# Fitting a helical minibinder to a winged helix protein

A surface that mixes hydrophobic and charged side chains poses a double problem: a binder must cover the nonpolar groups while leaving the polar ones with partners or access to water. Here that surface belongs to a winged helix DNA-binding domain-containing protein from unclassified Candidatus Gracilibacteria, and the binder has 80 residues.

Target sequence: MLEPLFIDVVRFQIVVNLFREKNDFTTLKEKLGISDGNLSFHLKKLEKAEIIHTEKAFSGKKVKTFVELTDSGRKKLFEHLYELENITKDIK

Starting binder: SLQEGLAEMLSQLKAFAKKNKLLDPKDFTYDKLANALKLFFKATKKKAKETGDPNDIEIAKLAEGFAVQFAFLAELKRNQ

Folding the sequences together gives this model.
Amino acid sequence: MLEPLFIDVVRFQIVVNLFREKNDFTTLKEKLGISDGNLSFHLKKLEKAEIIHTEKAFSGKKVKTFVELTDSGRKKLFEHLYELENITKDIK
Amino acid sequence: SLQEGLAEMLSQLKAFAKKNKLLDPKDFTYDKLANALKLFFKATKKKAKETGDPNDIEIAKLAEGFAVQFAFLAELKRNQ
């Protein structure tokens, strides 16, 4: 089944980056080249759907927001990719 | 709806690929599909700018998104 949240380019790129490695908010923002507000908006949608998990923690004296893909998010990603493969049968 | 938009985009992609001889069923790869989508995105983006039509804008957005998604799928297949 295609995941509607993954159709947005920014949200898909968030998920792909988190599939590769855990990120903090600032690193993820820099990788995507988007504003704080734009990233926060997309992360809220993904966290509400339990695709990602965020956690604030100290890194030295600074508070960082860490972001990682959940087990549910990994499952949804692979189910989405499987459906993409099925779609190619109609294109061939 | 998402399903309606995807169906329309896929229909236009098929016509575009046929007209431009971009996809050979006998020699299919996800890299070739991603490349066809990149070219289709460029064409649909140009059309969307010329027309300003919301439907053309949506097709261009979907083409861009699928180009990125199939490029990632191709990467995964190469690493297996």

Every structure and binding outcome described here comes from computational prediction, not measurement.

The site is mostly helical, with target F12, V16, L81, L84 and I91 among its hydrophobic residues and target R20, E85 and K92 among its charges. The binder meets it mainly through helices 1 and 3. Each trial makes one substitution in the template, the best binder so far, which is initially the starting design.

## Helix 3 and the neighboring loop

Trial 1 changes F to W at position 72, in helix 3, and is predicted to be tolerated. Binder F72 lies against target F12, V16, F19 and L81. The larger ring keeps all of these except target F19, so extra aromatic surface brings no evident benefit. The template keeps F72.

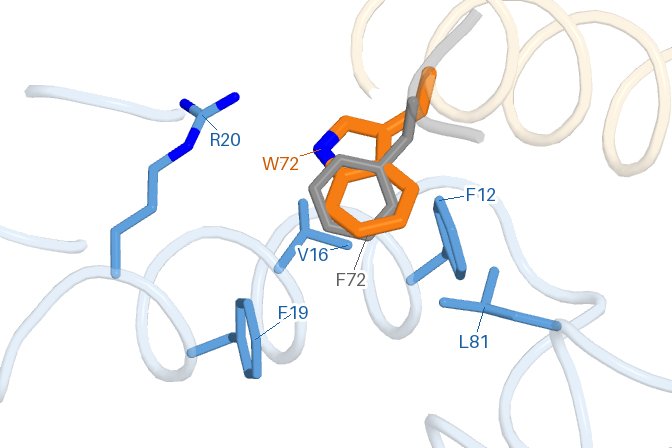
F to W at position 72, with the old side chain gray, the new one orange, and target F12, V16, F19, R20 and L81 blue. The close-ups each come from a single predicted structure, whose polar contacts are dashed; the text counts only contacts that most of the models share.

In trial 2, E to Q at position 75 leaves predicted binding about the same. Binder E75, in helix 3, forms a salt bridge with target R20, which neutral glutamine only grazes. The charge pair may contribute little, perhaps because water competes for both partners. E75 stays in the template.

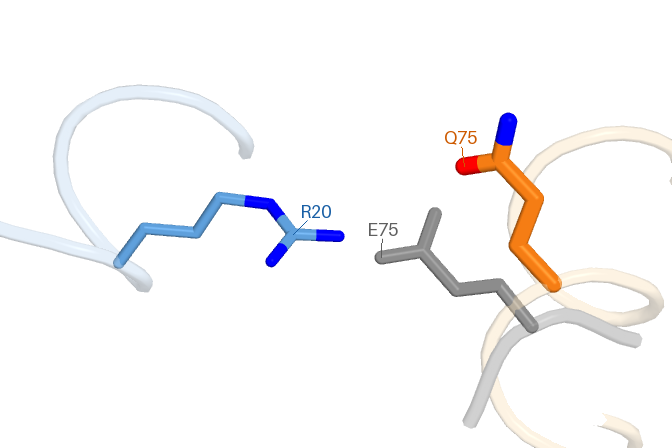
E to Q at position 75, with target R20.

Trial 3, P to S at position 25, is neither favored nor disfavored by the calculation. This loop proline has no lasting contact with the target, and serine merely brushes target K92. The rigidity of proline seems unnecessary here, although the template retains it.

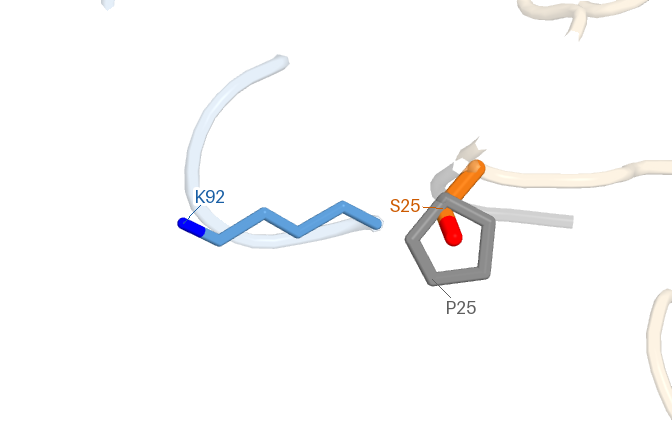
P to S at position 25, with target K92.

Trial 4 substitutes Q to V at position 69, in helix 3, with little predicted effect. Glutamine hydrogen-bonds to target H80 and the backbone of target F6, and rests against target F12. Valine loses the hydrogen bonds but touches target F12 and L84, so nonpolar contact may offset the loss. The substitution is not carried forward.

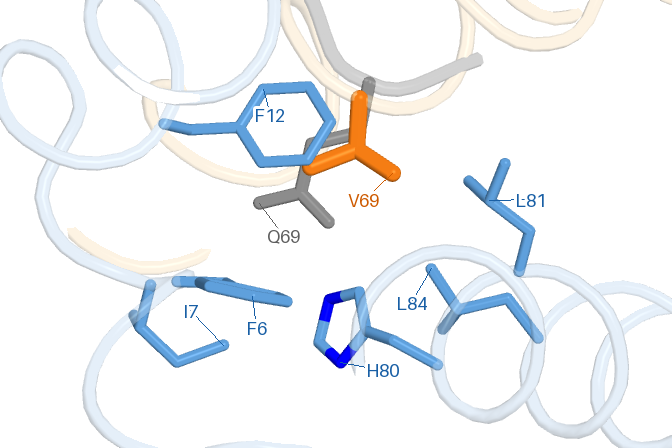
Q to V at position 69, with target F6, F12, H80 and L84.

In trial 5, A to E at position 71 is predicted to be neutral. Although this position belongs to helix 3, neither side chain engages the target consistently, so the added charge has no steady partner there. The template is unchanged.

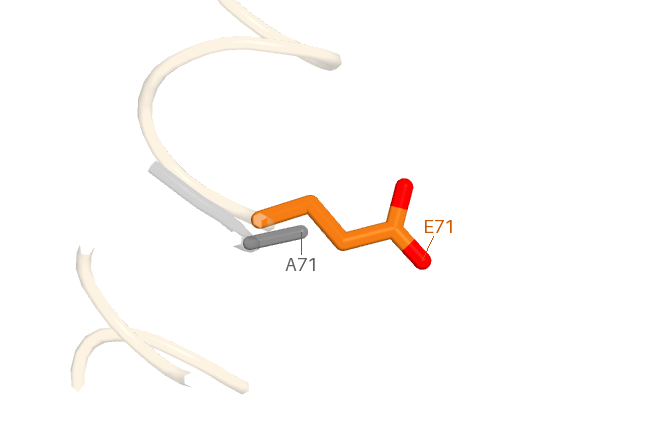
A to E at position 71, with no target residue near enough to show.

## Around the target's C-terminal helix

Trial 6 makes the substitution Y to H at position 30, in helix 2, and the calculation shows no preference. Tyrosine leans on target T88, whereas histidine hydrogen-bonds to target E85. These arrangements appear to be of similar value, and the template keeps tyrosine.

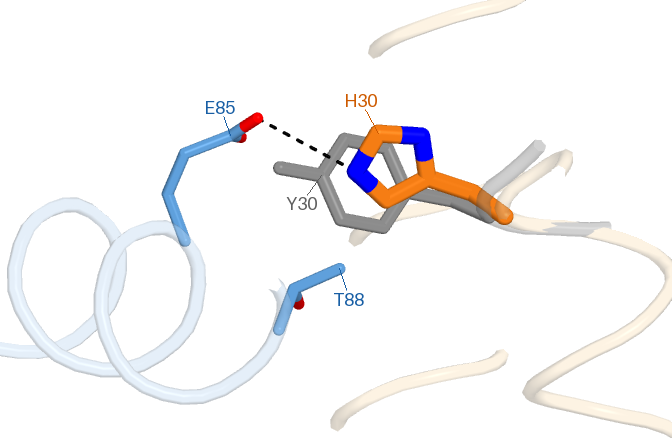
Y to H at position 30, with target E85 and T88.

Trial 7, L to F at position 23, is predicted to be tolerated. The loop leucine scarcely reaches target I91, while the larger phenylalanine settles against it. Fuller contact at this edge of the site apparently adds little, so leucine remains.

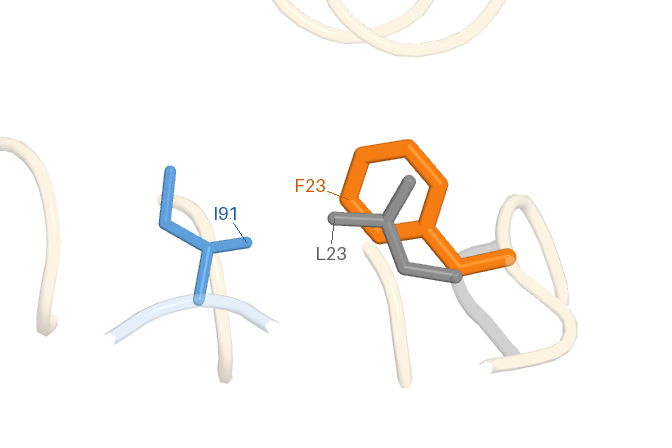
L to F at position 23, with target I91.

With A to D at position 71, trial 8 leaves computed binding essentially unchanged. Like alanine and glutamate, aspartate makes no persistent target contact from this part of helix 3. The position seems indifferent to a negative charge, and alanine is retained.

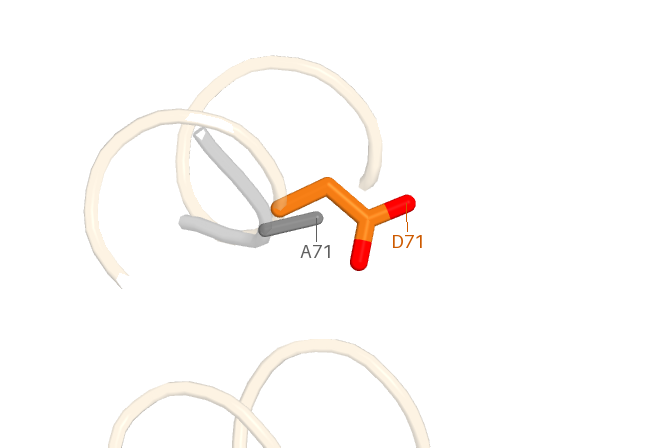
A to D at position 71, with no target residue close enough to draw.

Trial 9 changes L to G at position 73, in helix 3, and is predicted to impair binding. Leucine rests against target E85, a contact that glycine loses, and binder Y30 shifts from target T88 to target E85. Removing the side chain probably leaves a gap, and glycine may also destabilize the helix. The template keeps leucine.

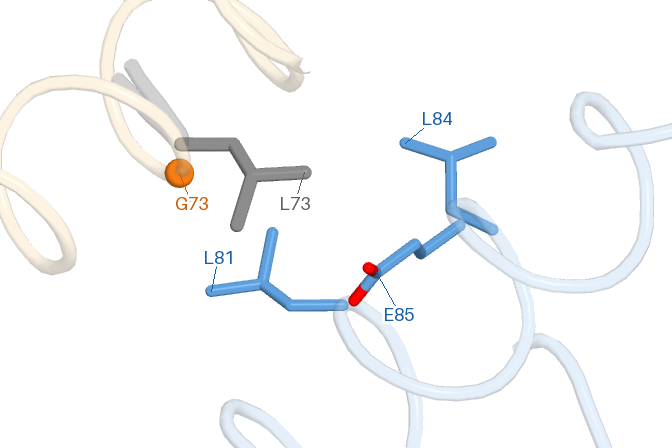
L to G at position 73, with target L81, L84 and E85.

In trial 10, L to M at position 13 makes no appreciable difference to the prediction. From helix 1, leucine only skims target I91, and the longer, flexible methionine lies against it. As at binder position 23, closer contact with this isoleucine brings no evident gain. Methionine is not adopted.

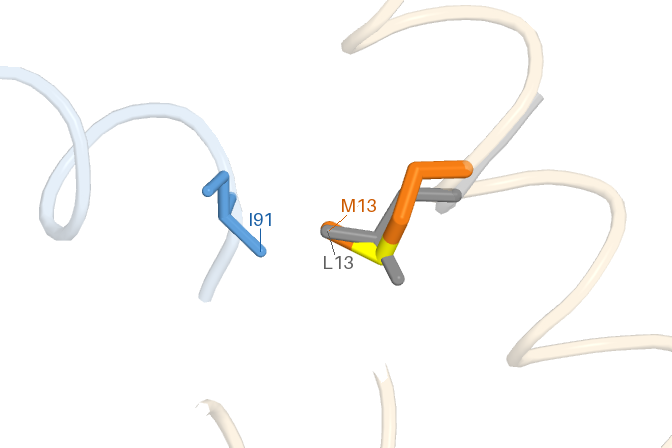
L to M at position 13, with target I91.

Trial 11 changes L to I at position 73 and is predicted to improve binding. Where leucine contacts target E85, isoleucine also reaches target L81 and L84, and binder Q69 gains contact with target L84. The two isomers differ in where they branch, so the gain likely reflects a better fit to the target's leucines. Together with the glycine result, this suggests that the space needs filling with the proper shape. The I73 variant becomes the template.

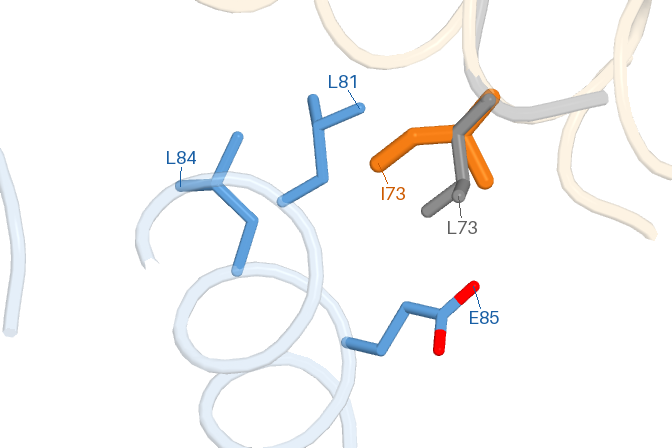
L to I at position 73, with target L81, L84 and E85.

## The ends of the target chain

Trial 12, G to S at position 65, is favored by the calculation. Glycine in helix 3 hardly meets target I7, but serine hydrogen-bonds to that residue's backbone, while binder F66 loses its contact with target I7. A short polar side chain plausibly anchors the helix here, and replacing glycine may also steady it. S65 joins I73 in the template.

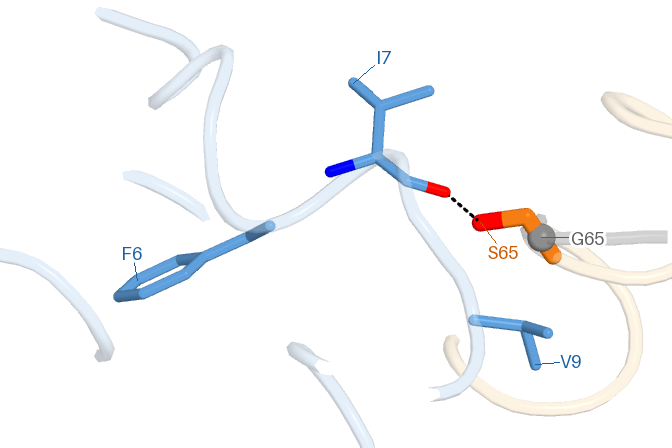
G to S at position 65, with target F6, I7 and V9.

Trial 13 substitutes K to R at position 14, in helix 1, and predicted binding holds level. Lysine hydrogen-bonds to the backbone of target D90, whereas arginine makes only glancing contact with target D90 and I91. That bond appears dispensable, at least with the charge preserved. Lysine stays.

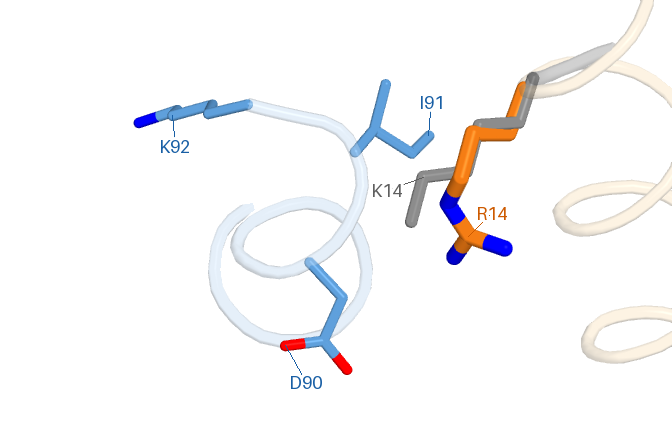
K to R at position 14, with target D90, I91 and K92.

In trial 14, F to H at position 28 is predicted to be tolerated. Either ring in this loop lies against target K92, which may explain the similar result. Binder Y30 gains a hydrogen bond to target E85 without evident overall benefit, and the template keeps phenylalanine.

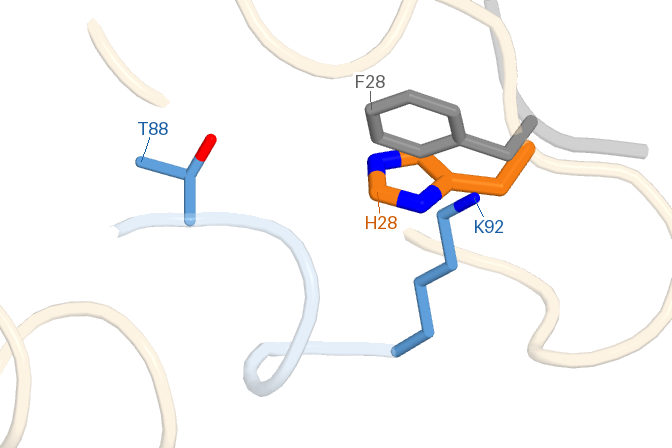
F to H at position 28, with target T88 and K92.

## The contact face of helix 3

Trial 15, Q to S at position 69, is predicted to be advantageous. Serine keeps the contact with target F12 but gives up glutamine's contact with target L84 and its hydrogen bonds to target H80 and the F6 backbone. Elsewhere, binder S65 and L13 settle against target I7 and I91 respectively, binder Y30 hydrogen-bonds to target E85, and binder L33 parts from target T88.

The local contacts do not explain the gain. A smaller side chain may let the helix seat better. Valine, bulkier than serine, brings no predicted gain in trial 4, but its template is different. S69 is carried forward.

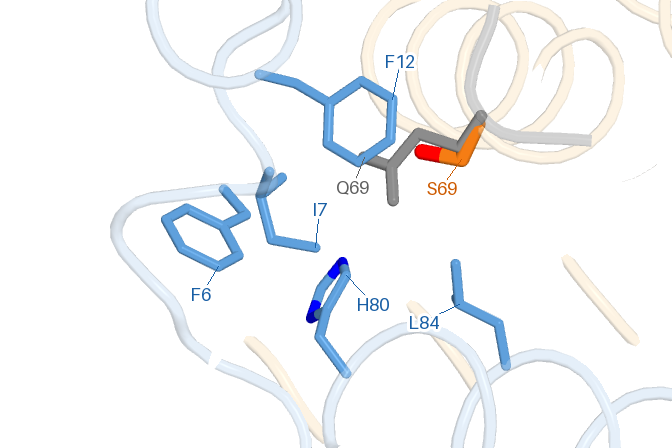
Q to S at position 69, with target F6, F12, H80 and L84.

Trial 16 changes K to R at position 77, and the calculation treats the two about equally. Both form a salt bridge with target E85, although binder Y30 loses its hydrogen bond to that residue. Either positive group seems to serve, and lysine is retained.

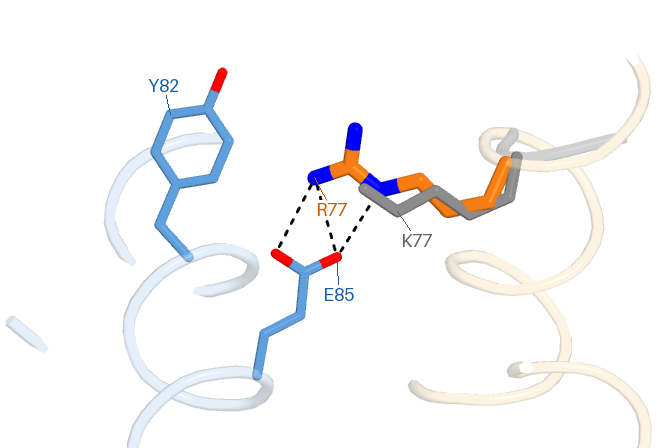
K to R at position 77, with target Y82 and E85.

In trial 17, L to I at position 76 has little predicted effect. Leucine lightly touches target F19, F78 and L81, and isoleucine grazes only target F78 and L81. Branching probably matters little where contact is so loose. The template is unchanged.

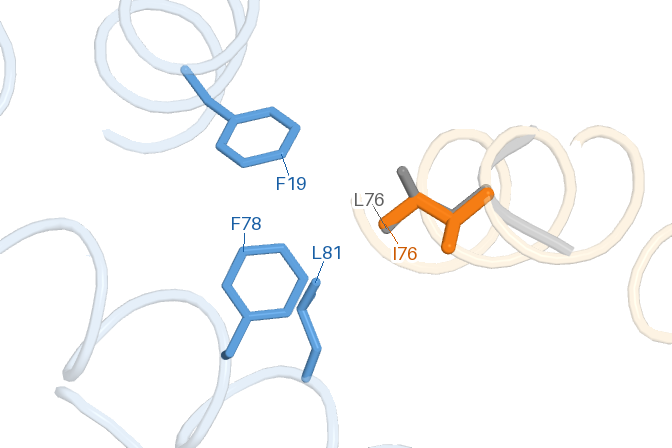
L to I at position 76, with target F19, F78 and L81.

## The interface as a whole

The best design combines S65, S69 and I73, all in binder helix 3. It is predicted to bind far better than the starting design, and its interface is modelled with confidence.

Final binder: SLQEGLAEMLSQLKAFAKKNKLLDPKDFTYDKLANALKLFFKATKKKAKETGDPNDIEIAKLAESFAVSFAFIAELKRNQ

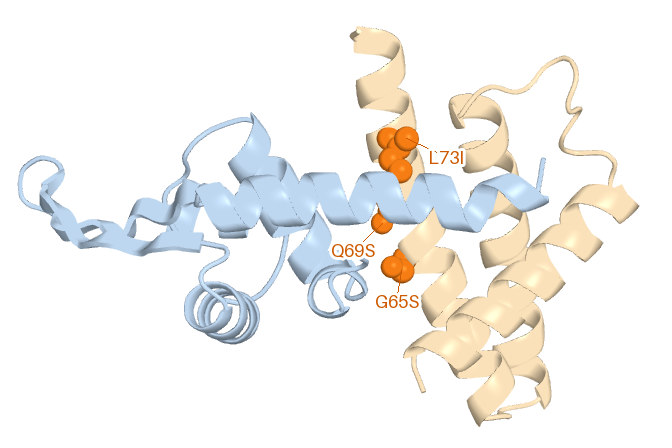
The final complex, with the target pale blue, the binder pale orange, and side chains that differ from the start as orange spheres.

The predictions favor a closely fitted helix 3. Binder position 73 is best served by isoleucine against target L81, L84 and E85, position 65 by a serine that bonds to the backbone of target I7, and position 69 by a small serine beside target F12. Binder F66, V68, F70 and F72 supply the surrounding hydrophobic contact, although only F72 is varied and it accepts another aromatic ring. Binder E75 and K77 pair with target R20 and E85, with glutamine tolerated at the former position and arginine at the latter.

The substitution to avoid is glycine at binder position 73. Extra bulk near target I91 and negative charge at binder position 71 bring no predicted benefit. For this target, the calculations favor side chains sized and shaped for the central helix contact, even where that costs existing hydrogen bonds.